# Fitting a nanobody to a GIY-YIG domain-containing protein

This site on a GIY-YIG domain-containing protein from Alphaproteobacteria mixes aromatic and aliphatic side chains with charged groups, spread over helices, strands and loops. A binder has to cover the oily surface without stranding its polar neighbours away from water. Every structure and outcome described here is a computational prediction, not a measurement.

Target: MGASGIEDKYFVYIMTNRPRGTFYVGFTSDLIKRVWQHRTHQLKNSFTDRYNLERLVWVENYREVTVAIQREKRIKRWRRAWKIELVERSNPDWRDLWEDFRF

Starting nanobody: EVQLVESGGGLVQPGGSLTLSCAASGFTFSINIMAWYRQAPGKKRELVAGINGLGETIYMDSVKGRFTISRDNAKNSVYLQMNSLRAEDTAVYYCATKYLYFTGGVLRSRALWGQGTLVTVSS

In silico complex, binder last:
Amino acid sequence: MGASGIEDKYFVYIMTNRPRGTFYVGFTSDLIKRVWQHRTHQLKNSFTDRYNLERLVWVENYREVTVAIQREKRIKRWRRAWKIELVERSNPDWRDLWEDFRF
Amino acid sequence: EVQLVESGGGLVQPGGSLTLSCAASGFTFSINIMAWYRQAPGKKRELVAGINGLGETIYMDSVKGRFTISRDNAKNSVYLQMNSLRAEDTAVYYCATKYLYFTGGVLRSRALWGQGTLVTVSS
Repeated sequence: MGASGIEDKYFVYIMTNRPRGTFYVGFTSDLIKRVWQHRTHQLKNSFTDRYNLERLVWVENYREVTVAIQREKRIKRWRRAWKIELVERSNPDWRDLWEDFRF
Repeated sequence: EVQLVESGGGLVQPGGSLTLSCAASGFTFSINIMAWYRQAPGKKRELVAGINGLGETIYMDSVKGRFTISRDNAKNSVYLQMNSLRAEDTAVYYCATKYLYFTGGVLRSRALWGQGTLVTVSS
């Protein structure tokens, strides 16, 4: 199996409602569909639905699923201040990264 | 290695049809916007069609209703079905993407282009 087309296909991501707002940490192998589901409230009564977490503010990708799952679990347990530092290190303006996947 | 490879160009009569293919490798195809551009001699390269990771599409006005872009994420491929071809469609067609990648948690991009495939519409 070569690295072509499958490299770094597991994603850990953070959704929010506003800069330094309420955070959701997730894991997926299909980032575009999952973020679309959050933004369009397809996951009824989920945390992201209840708190209107529509803004994608942080993403990392990984080749191995176990690394991604472990990363997700660690970040979920982090203190709020640490999650804020994580996002601001790469995205100080809290830009909605969804815009990079649109026309 | 990261690359795009087009195929399917050729000579076709006006009113005819042709399907272009673009095979992608070395990156996470499913998150990228894929596009076809074309460039006729003496003209600027122009966007023909685009398709995003959700399958939503855009088209330049002159090809709407005649051209269809599609993608197959399982095959890491994007296609351009060209129908009702006209002399004005003669051009080199390029597969392109804004290749997205992550470095230290930062989302970055760079343009990635195929080599092009020539489409000639002529009697």

Numbering is sequential along each chain, with no antibody scheme. The start is the first baseline. Its CDR1 and CDR2 loops reach target F11, I32 and the tail at F101 to F103, while CDR3 reaches target V59, N61, S90, D100 and F101.

## 1. I58K/L100F/Y101L

I58K/L100F/Y101L is predicted to be helpful and becomes the baseline. In CDR3, F100 keeps leucine's contact with target F101 and adds target D100, plausibly because a ring covers more surface. Binder K58 still lies against target F103, and binder position 101 has no steady partner before or after. Elsewhere, binder F102 gains target F11 and F101, although CDR1 loses some contact with the tail.

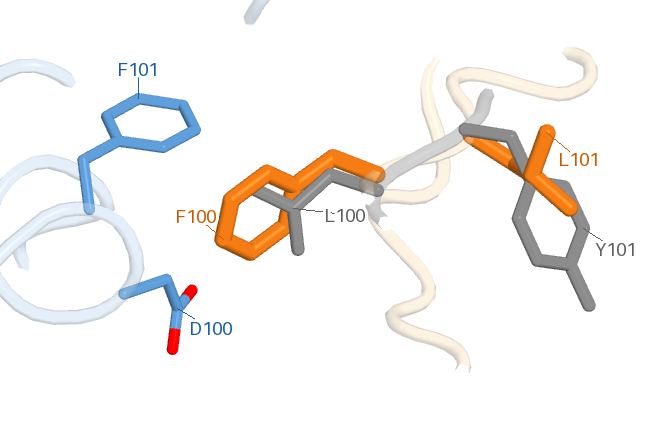
L100F/Y101L near target D100 and F101, with old side chains gray, new ones orange and target residues blue. Throughout, dashed lines are the polar contacts of just the one model drawn; the text goes by what most predictions agree on, which may be fewer bonds.

## 2. G26N/I51F

With G26N/I51F the modelled interaction gets weaker. Position 26 in CDR1 still only grazes target E7, as position 51 in CDR2 does target F103. Binder I33 loses target F101 and binder G105 loses a backbone hydrogen bond to target E60, suggesting an indirect effect on loop shape.

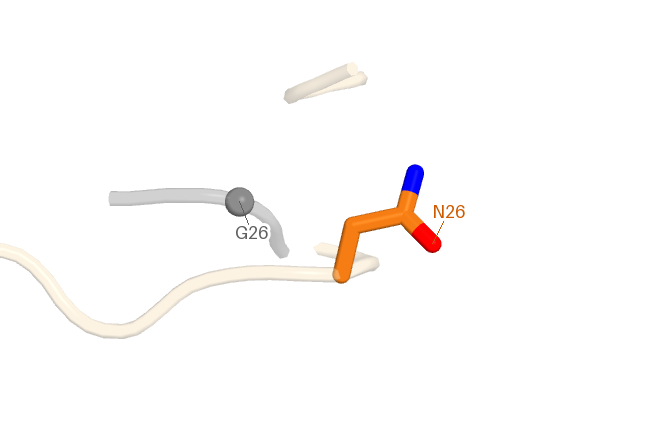
G26N, with the old binder laid onto the new pose and no target residue close enough to draw.

## 3. E56Y/K58E/G105V

E56Y/K58E/G105V is far inferior by the score. In the baseline, binder E56 forms a salt bridge with target R102, binder K58 meets target F103, and the binder's G105 backbone hydrogen-bonds to target E60 and S90. The variant cannot be placed reliably, so a lost charge pair and crowding by valine are only possible explanations.

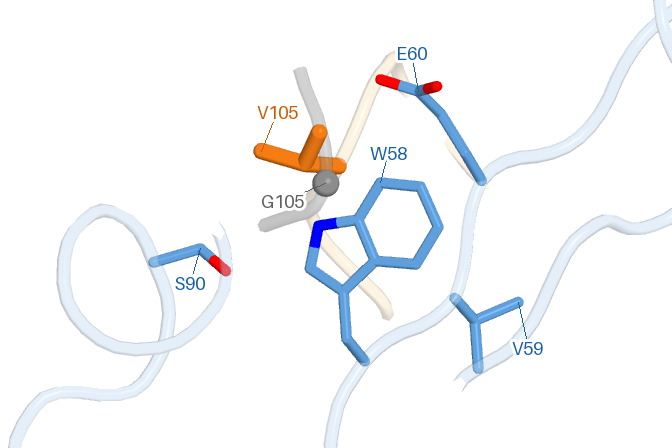
G105V beside target W58, V59, E60 and S90.

## 4. N32S/E56I

N32S/E56I is expected to be a stronger binder and is carried forward. In CDR2, I56 trades the salt bridge to target R102 for nonpolar contact with target F103. Binder position 32 has no steady contact either way, but nearby T28 gains a hydrogen bond to target N61, and binder I31 gains target L31 and F101. Either change could be responsible.

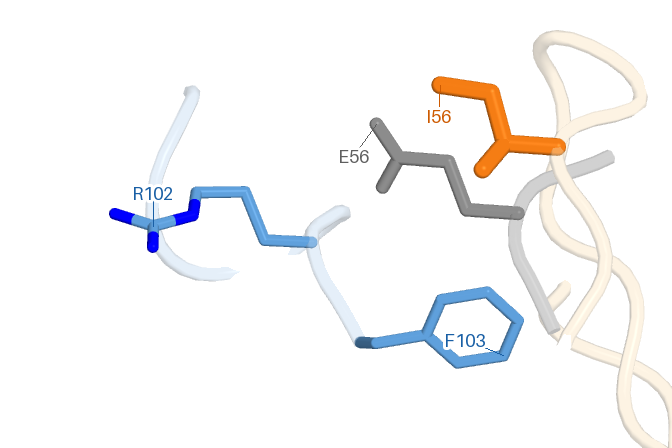
E56I with target R102 and F103.

## 5. I33V/K58E/A111L

I33V/K58E/A111L is predicted to be harmful. Binder V33 and E58 both keep contact with target F103, and position 111 in CDR3 remains without a partner. The losses fall elsewhere in CDR1, where T28 gives up its hydrogen bond to target N61 and binder I31 leaves target L31.

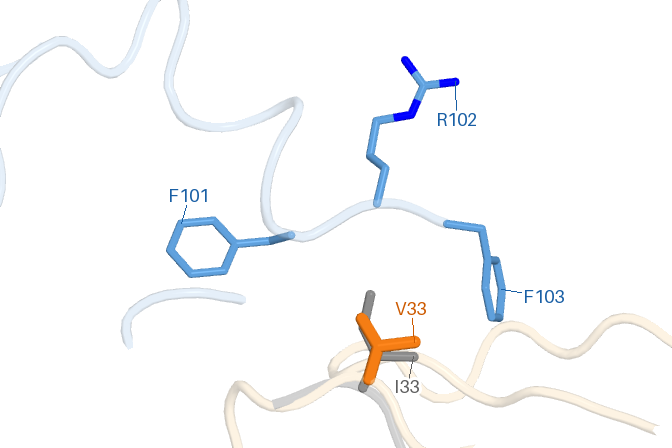
I33V beside target F101, R102 and F103.

## 6. S32N/K58E

The modelled interaction gets much weaker with S32N/K58E. The restored binder N32 has no steady contact, binder E58 still rests on target F103, and binder F27 even gains target I6. These contacts do not explain the drop. A negative charge near the target's terminal carboxylate may be unfavourable.

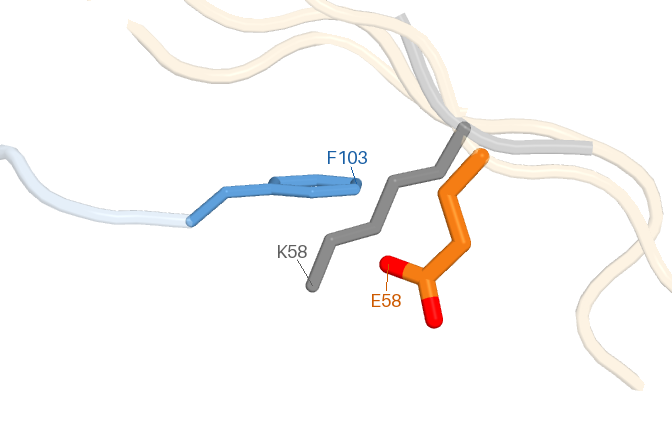
K58E next to target F103.

## 7. G50A/I51N

G50A/I51N is inferior to the baseline by the score. In CDR2, the methyl of A50 turns a glancing contact with target F103 into packing, while binder position 51 stays marginal. Binder V106 loses target S90. Isoleucine at 51 usually faces a nanobody's core, so polar asparagine may unsettle the loop's support.

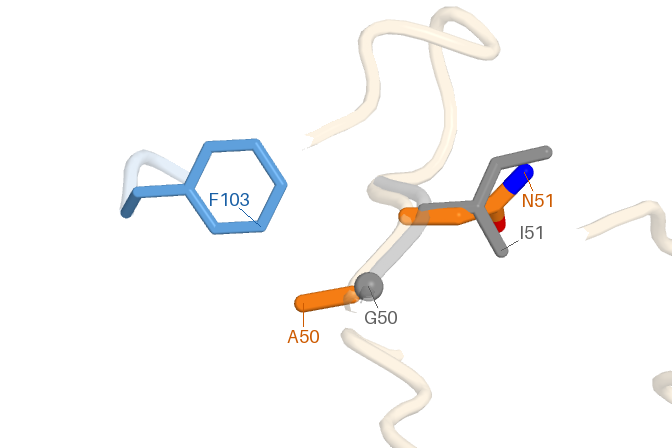
G50A/I51N with target F103.

## 8. G53H/F102P/L107I

G53H/F102P/L107I is expected to be a much weaker binder, and no dependable pose emerges. Beforehand, binder G53 skims target I32, binder F102 covers target V59 and N61, and binder L107 sits against target L97, D100 and F101. Proline removes a ring and constrains the CDR3 backbone, which makes it a reasonable but unproven suspect.

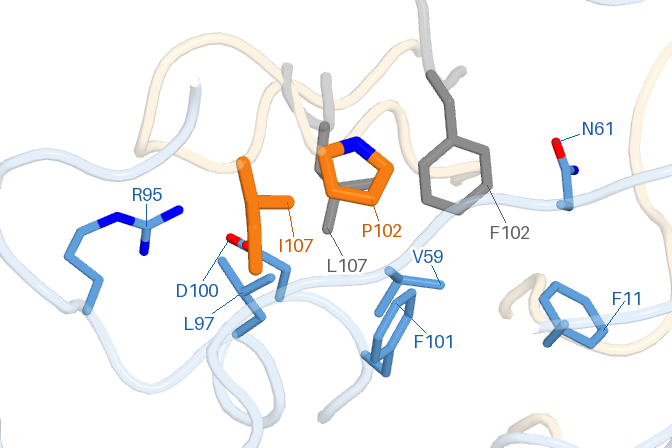
F102P/L107I laid onto the earlier design's pose, near target V59, N61, L97, D100 and F101.

## 9. I33L/I51F/F100H

I33L/I51F/F100H is predicted to be very harmful. In the baseline, binder I33 presses on target F103, binder I51 brushes it, and binder F100 covers target D100 and F101. Altered branching and a more polar ring may suit this tail poorly, but the new pose is too uncertain to tell.

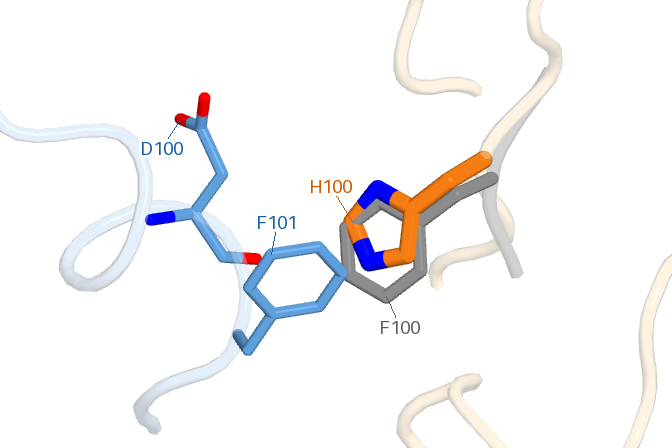
F100H beside target D100 and F101.

## 10. F102H/G105Q

By the score, F102H/G105Q is far inferior. Binder H102 replaces phenylalanine's packing on target V59 with a hydrogen bond to its backbone, and also bonds to target N61. Binder Q105 loses glycine's backbone bond to target S90, and binder L107 leaves target D100. The new polar bonds apparently cannot repay what CDR3 gives up.

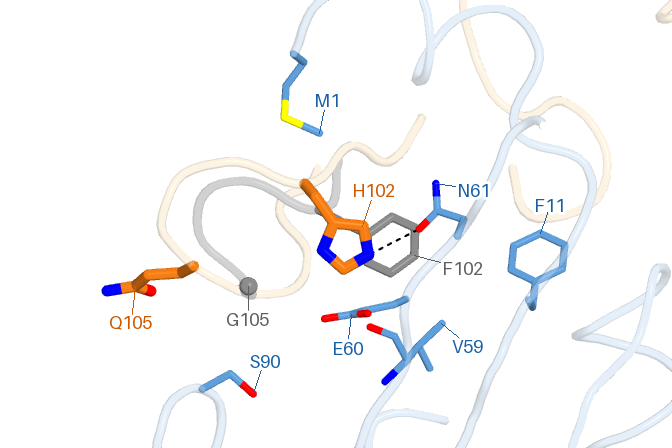
F102H/G105Q among target F11, V59, E60, N61 and S90.

## 11. G53F/V106Y

G53F/V106Y makes the modelled interaction much weaker. Where glycine hardly reaches the target, binder F53 meets target I32, W98, F101 and R102. Binder Y106 keeps valine's contact with target S90. However, binder I31 loses target F11 and L31, and binder T28 loses its bond to target N61. The added bulk may push CDR1 out of place.

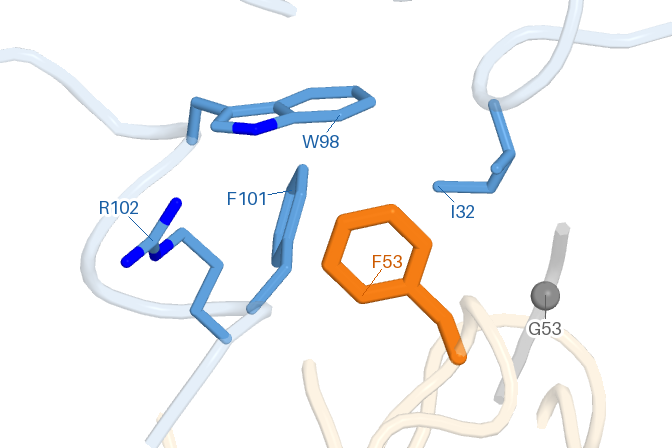
G53F among target I32, W98, F101 and R102.

## 12. G53S/K58E

G53S/K58E is expected to be a weaker binder. Binder S53 now packs against target I32, and binder E58 retains target F103. CDR1 again loses its links to target L31 and N61, while binder L107 leaves target L97. Even a small side chain at 53 may shift the fit, though the charge reversal could equally be responsible.

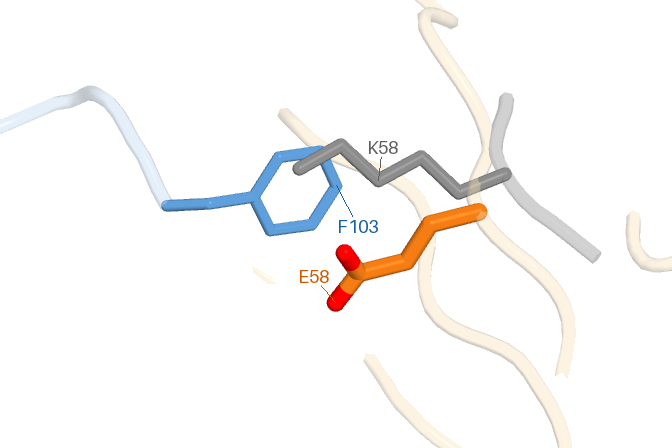
K58E alongside target F103.

## 13. S30Y/I56E/G104K

S30Y/I56E/G104K is superior by the score and replaces variant 4 as the baseline. Unlike the marginal serine, Y30 in CDR1 lies against target D30 and I32 and hydrogen-bonds to the target's L31 backbone. Binder E56 restores the salt bridge to target R102. In CDR3, previously unengaged position 104 bonds to target E60 through its backbone, so a lysine charge pair should not be assumed. Together these gains seem to outweigh the loss of binder T28's hydrogen bonds.

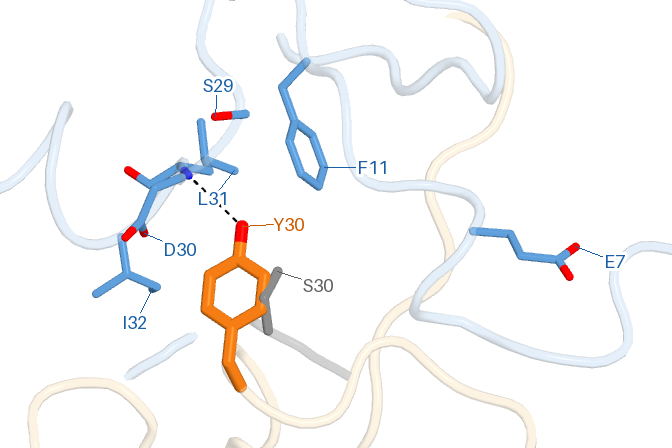
S30Y near target F11, D30, L31 and I32.

## 14. E56V/F100M/F102M

E56V/F100M/F102M is predicted to be strongly harmful. Binder V56 cannot form the salt bridge, while binder M100 keeps the old ring's partners. Binder M102 holds only target V59, where phenylalanine also covers target F11, L31, N61 and F101. A flexible chain seems a poor substitute for the broad ring there.

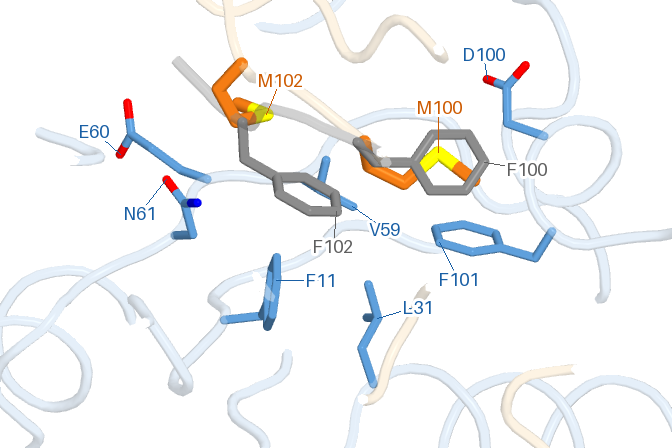
F100M/F102M with target F11, L31, V59, N61, D100 and F101.

## 15. G26S/F100L

G26S/F100L is expected to be a far weaker binder. Binder L100 keeps target F101 but loses target D100. Farther off, binder I31 leaves target F11, and binder L54 and E56 lose target R102. The missing ring is a plausible cause, consistent with variant 1. Binder position 26 has no steady contact, but replacing its glycine could still alter CDR1.

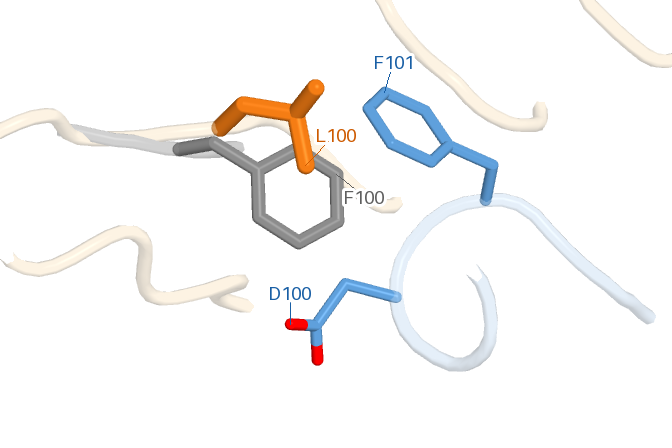
F100L next to target D100 and F101.

## 16. T28I/V106T

The modelled interaction gets stronger with T28I/V106T, and both changes are kept. By now binder T28 only skirts target I6 and D8, whereas I28 settles against target E7 and F11, an aromatic partner suited to a nonpolar side chain. Binder T106 makes lighter contact with target S90 than valine does, and binder E56 adds target F103. The new packing may explain the gain, but neither change is tested alone.

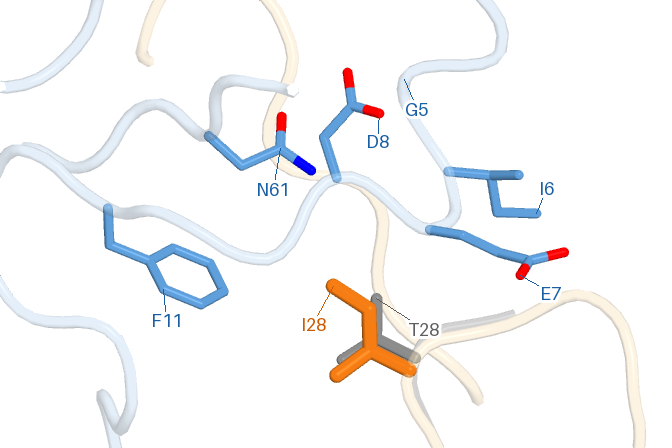
T28I near target I6, E7, D8 and F11.

## 17. I28M/I33V/E56Y

I28M/I33V/E56Y is inferior by the score and is set aside. Binder M28 keeps target F11 but not E7, and binder V33 keeps target F103. Binder Y56 forfeits the salt bridge and only brushes target W36 and F103. New hydrogen bonds from binder K98 to the backbone of the target's tail apparently do not compensate.

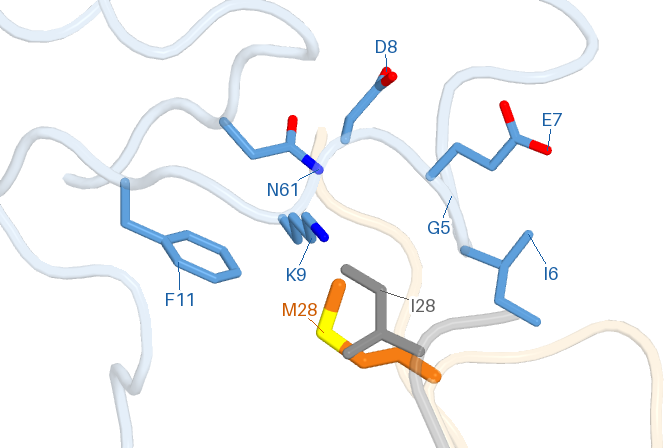
I28M beside target I6, E7, D8 and F11.

## The resulting design

Variant 16 is the best overall. It is far superior to the start by the score, and its interface is confidently predicted. It carries T28I/S30Y/N32S/I58K/L100F/Y101L/G104K/V106T, with E56 back as it began.

Final nanobody: EVQLVESGGGLVQPGGSLTLSCAASGFIFYISIMAWYRQAPGKKRELVAGINGLGETKYMDSVKGRFTISRDNAKNSVYLQMNSLRAEDTAVYYCATKYFLFTKGTLRSRALWGQGTLVTVSS

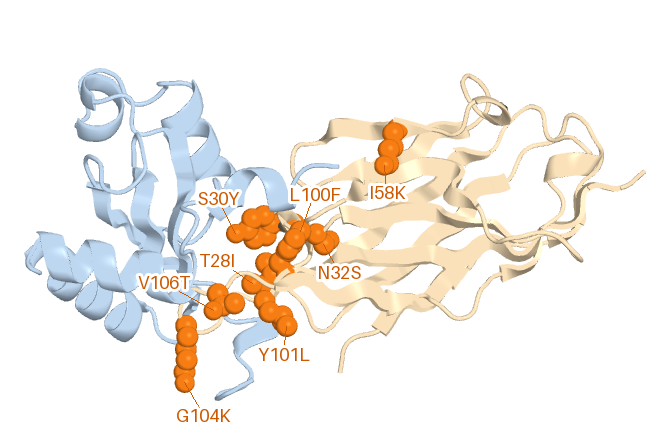
The whole final complex, with the target pale blue, the binder pale orange and side chains that differ from the start as orange spheres.

## What this target wants from a binder

The predictions favor nonpolar coverage supported by well-placed polar contacts. Because every variant combines changes, preferences at single positions remain inferences.

In CDR3, they favor phenylalanine at 100, against target D100 and F101, and at 102, spanning the target's F11, L31, F101 and V59 to N61 strand. Binder L107 covers target L97, D100 and F101, while glycine at binder position 105 offers its backbone to target V59 and S90.

In CDR1, the favored I28, Y30 and I31 cover the patch around target F11, L31 and I32. Binder I33, N52 and K58 surround target F103. Glutamate at binder position 56 pairs with target R102, although isoleucine there also appears in an improved variant.

The predictions disfavor variants that replace binder F100, F102, I33 or I51, put glutamate at 58, or add side chains at G26, G53 or G105. Extra contacts alone are a poor guide: several variants gain packing or hydrogen bonds, lose contacts elsewhere, and are predicted to bind more weakly.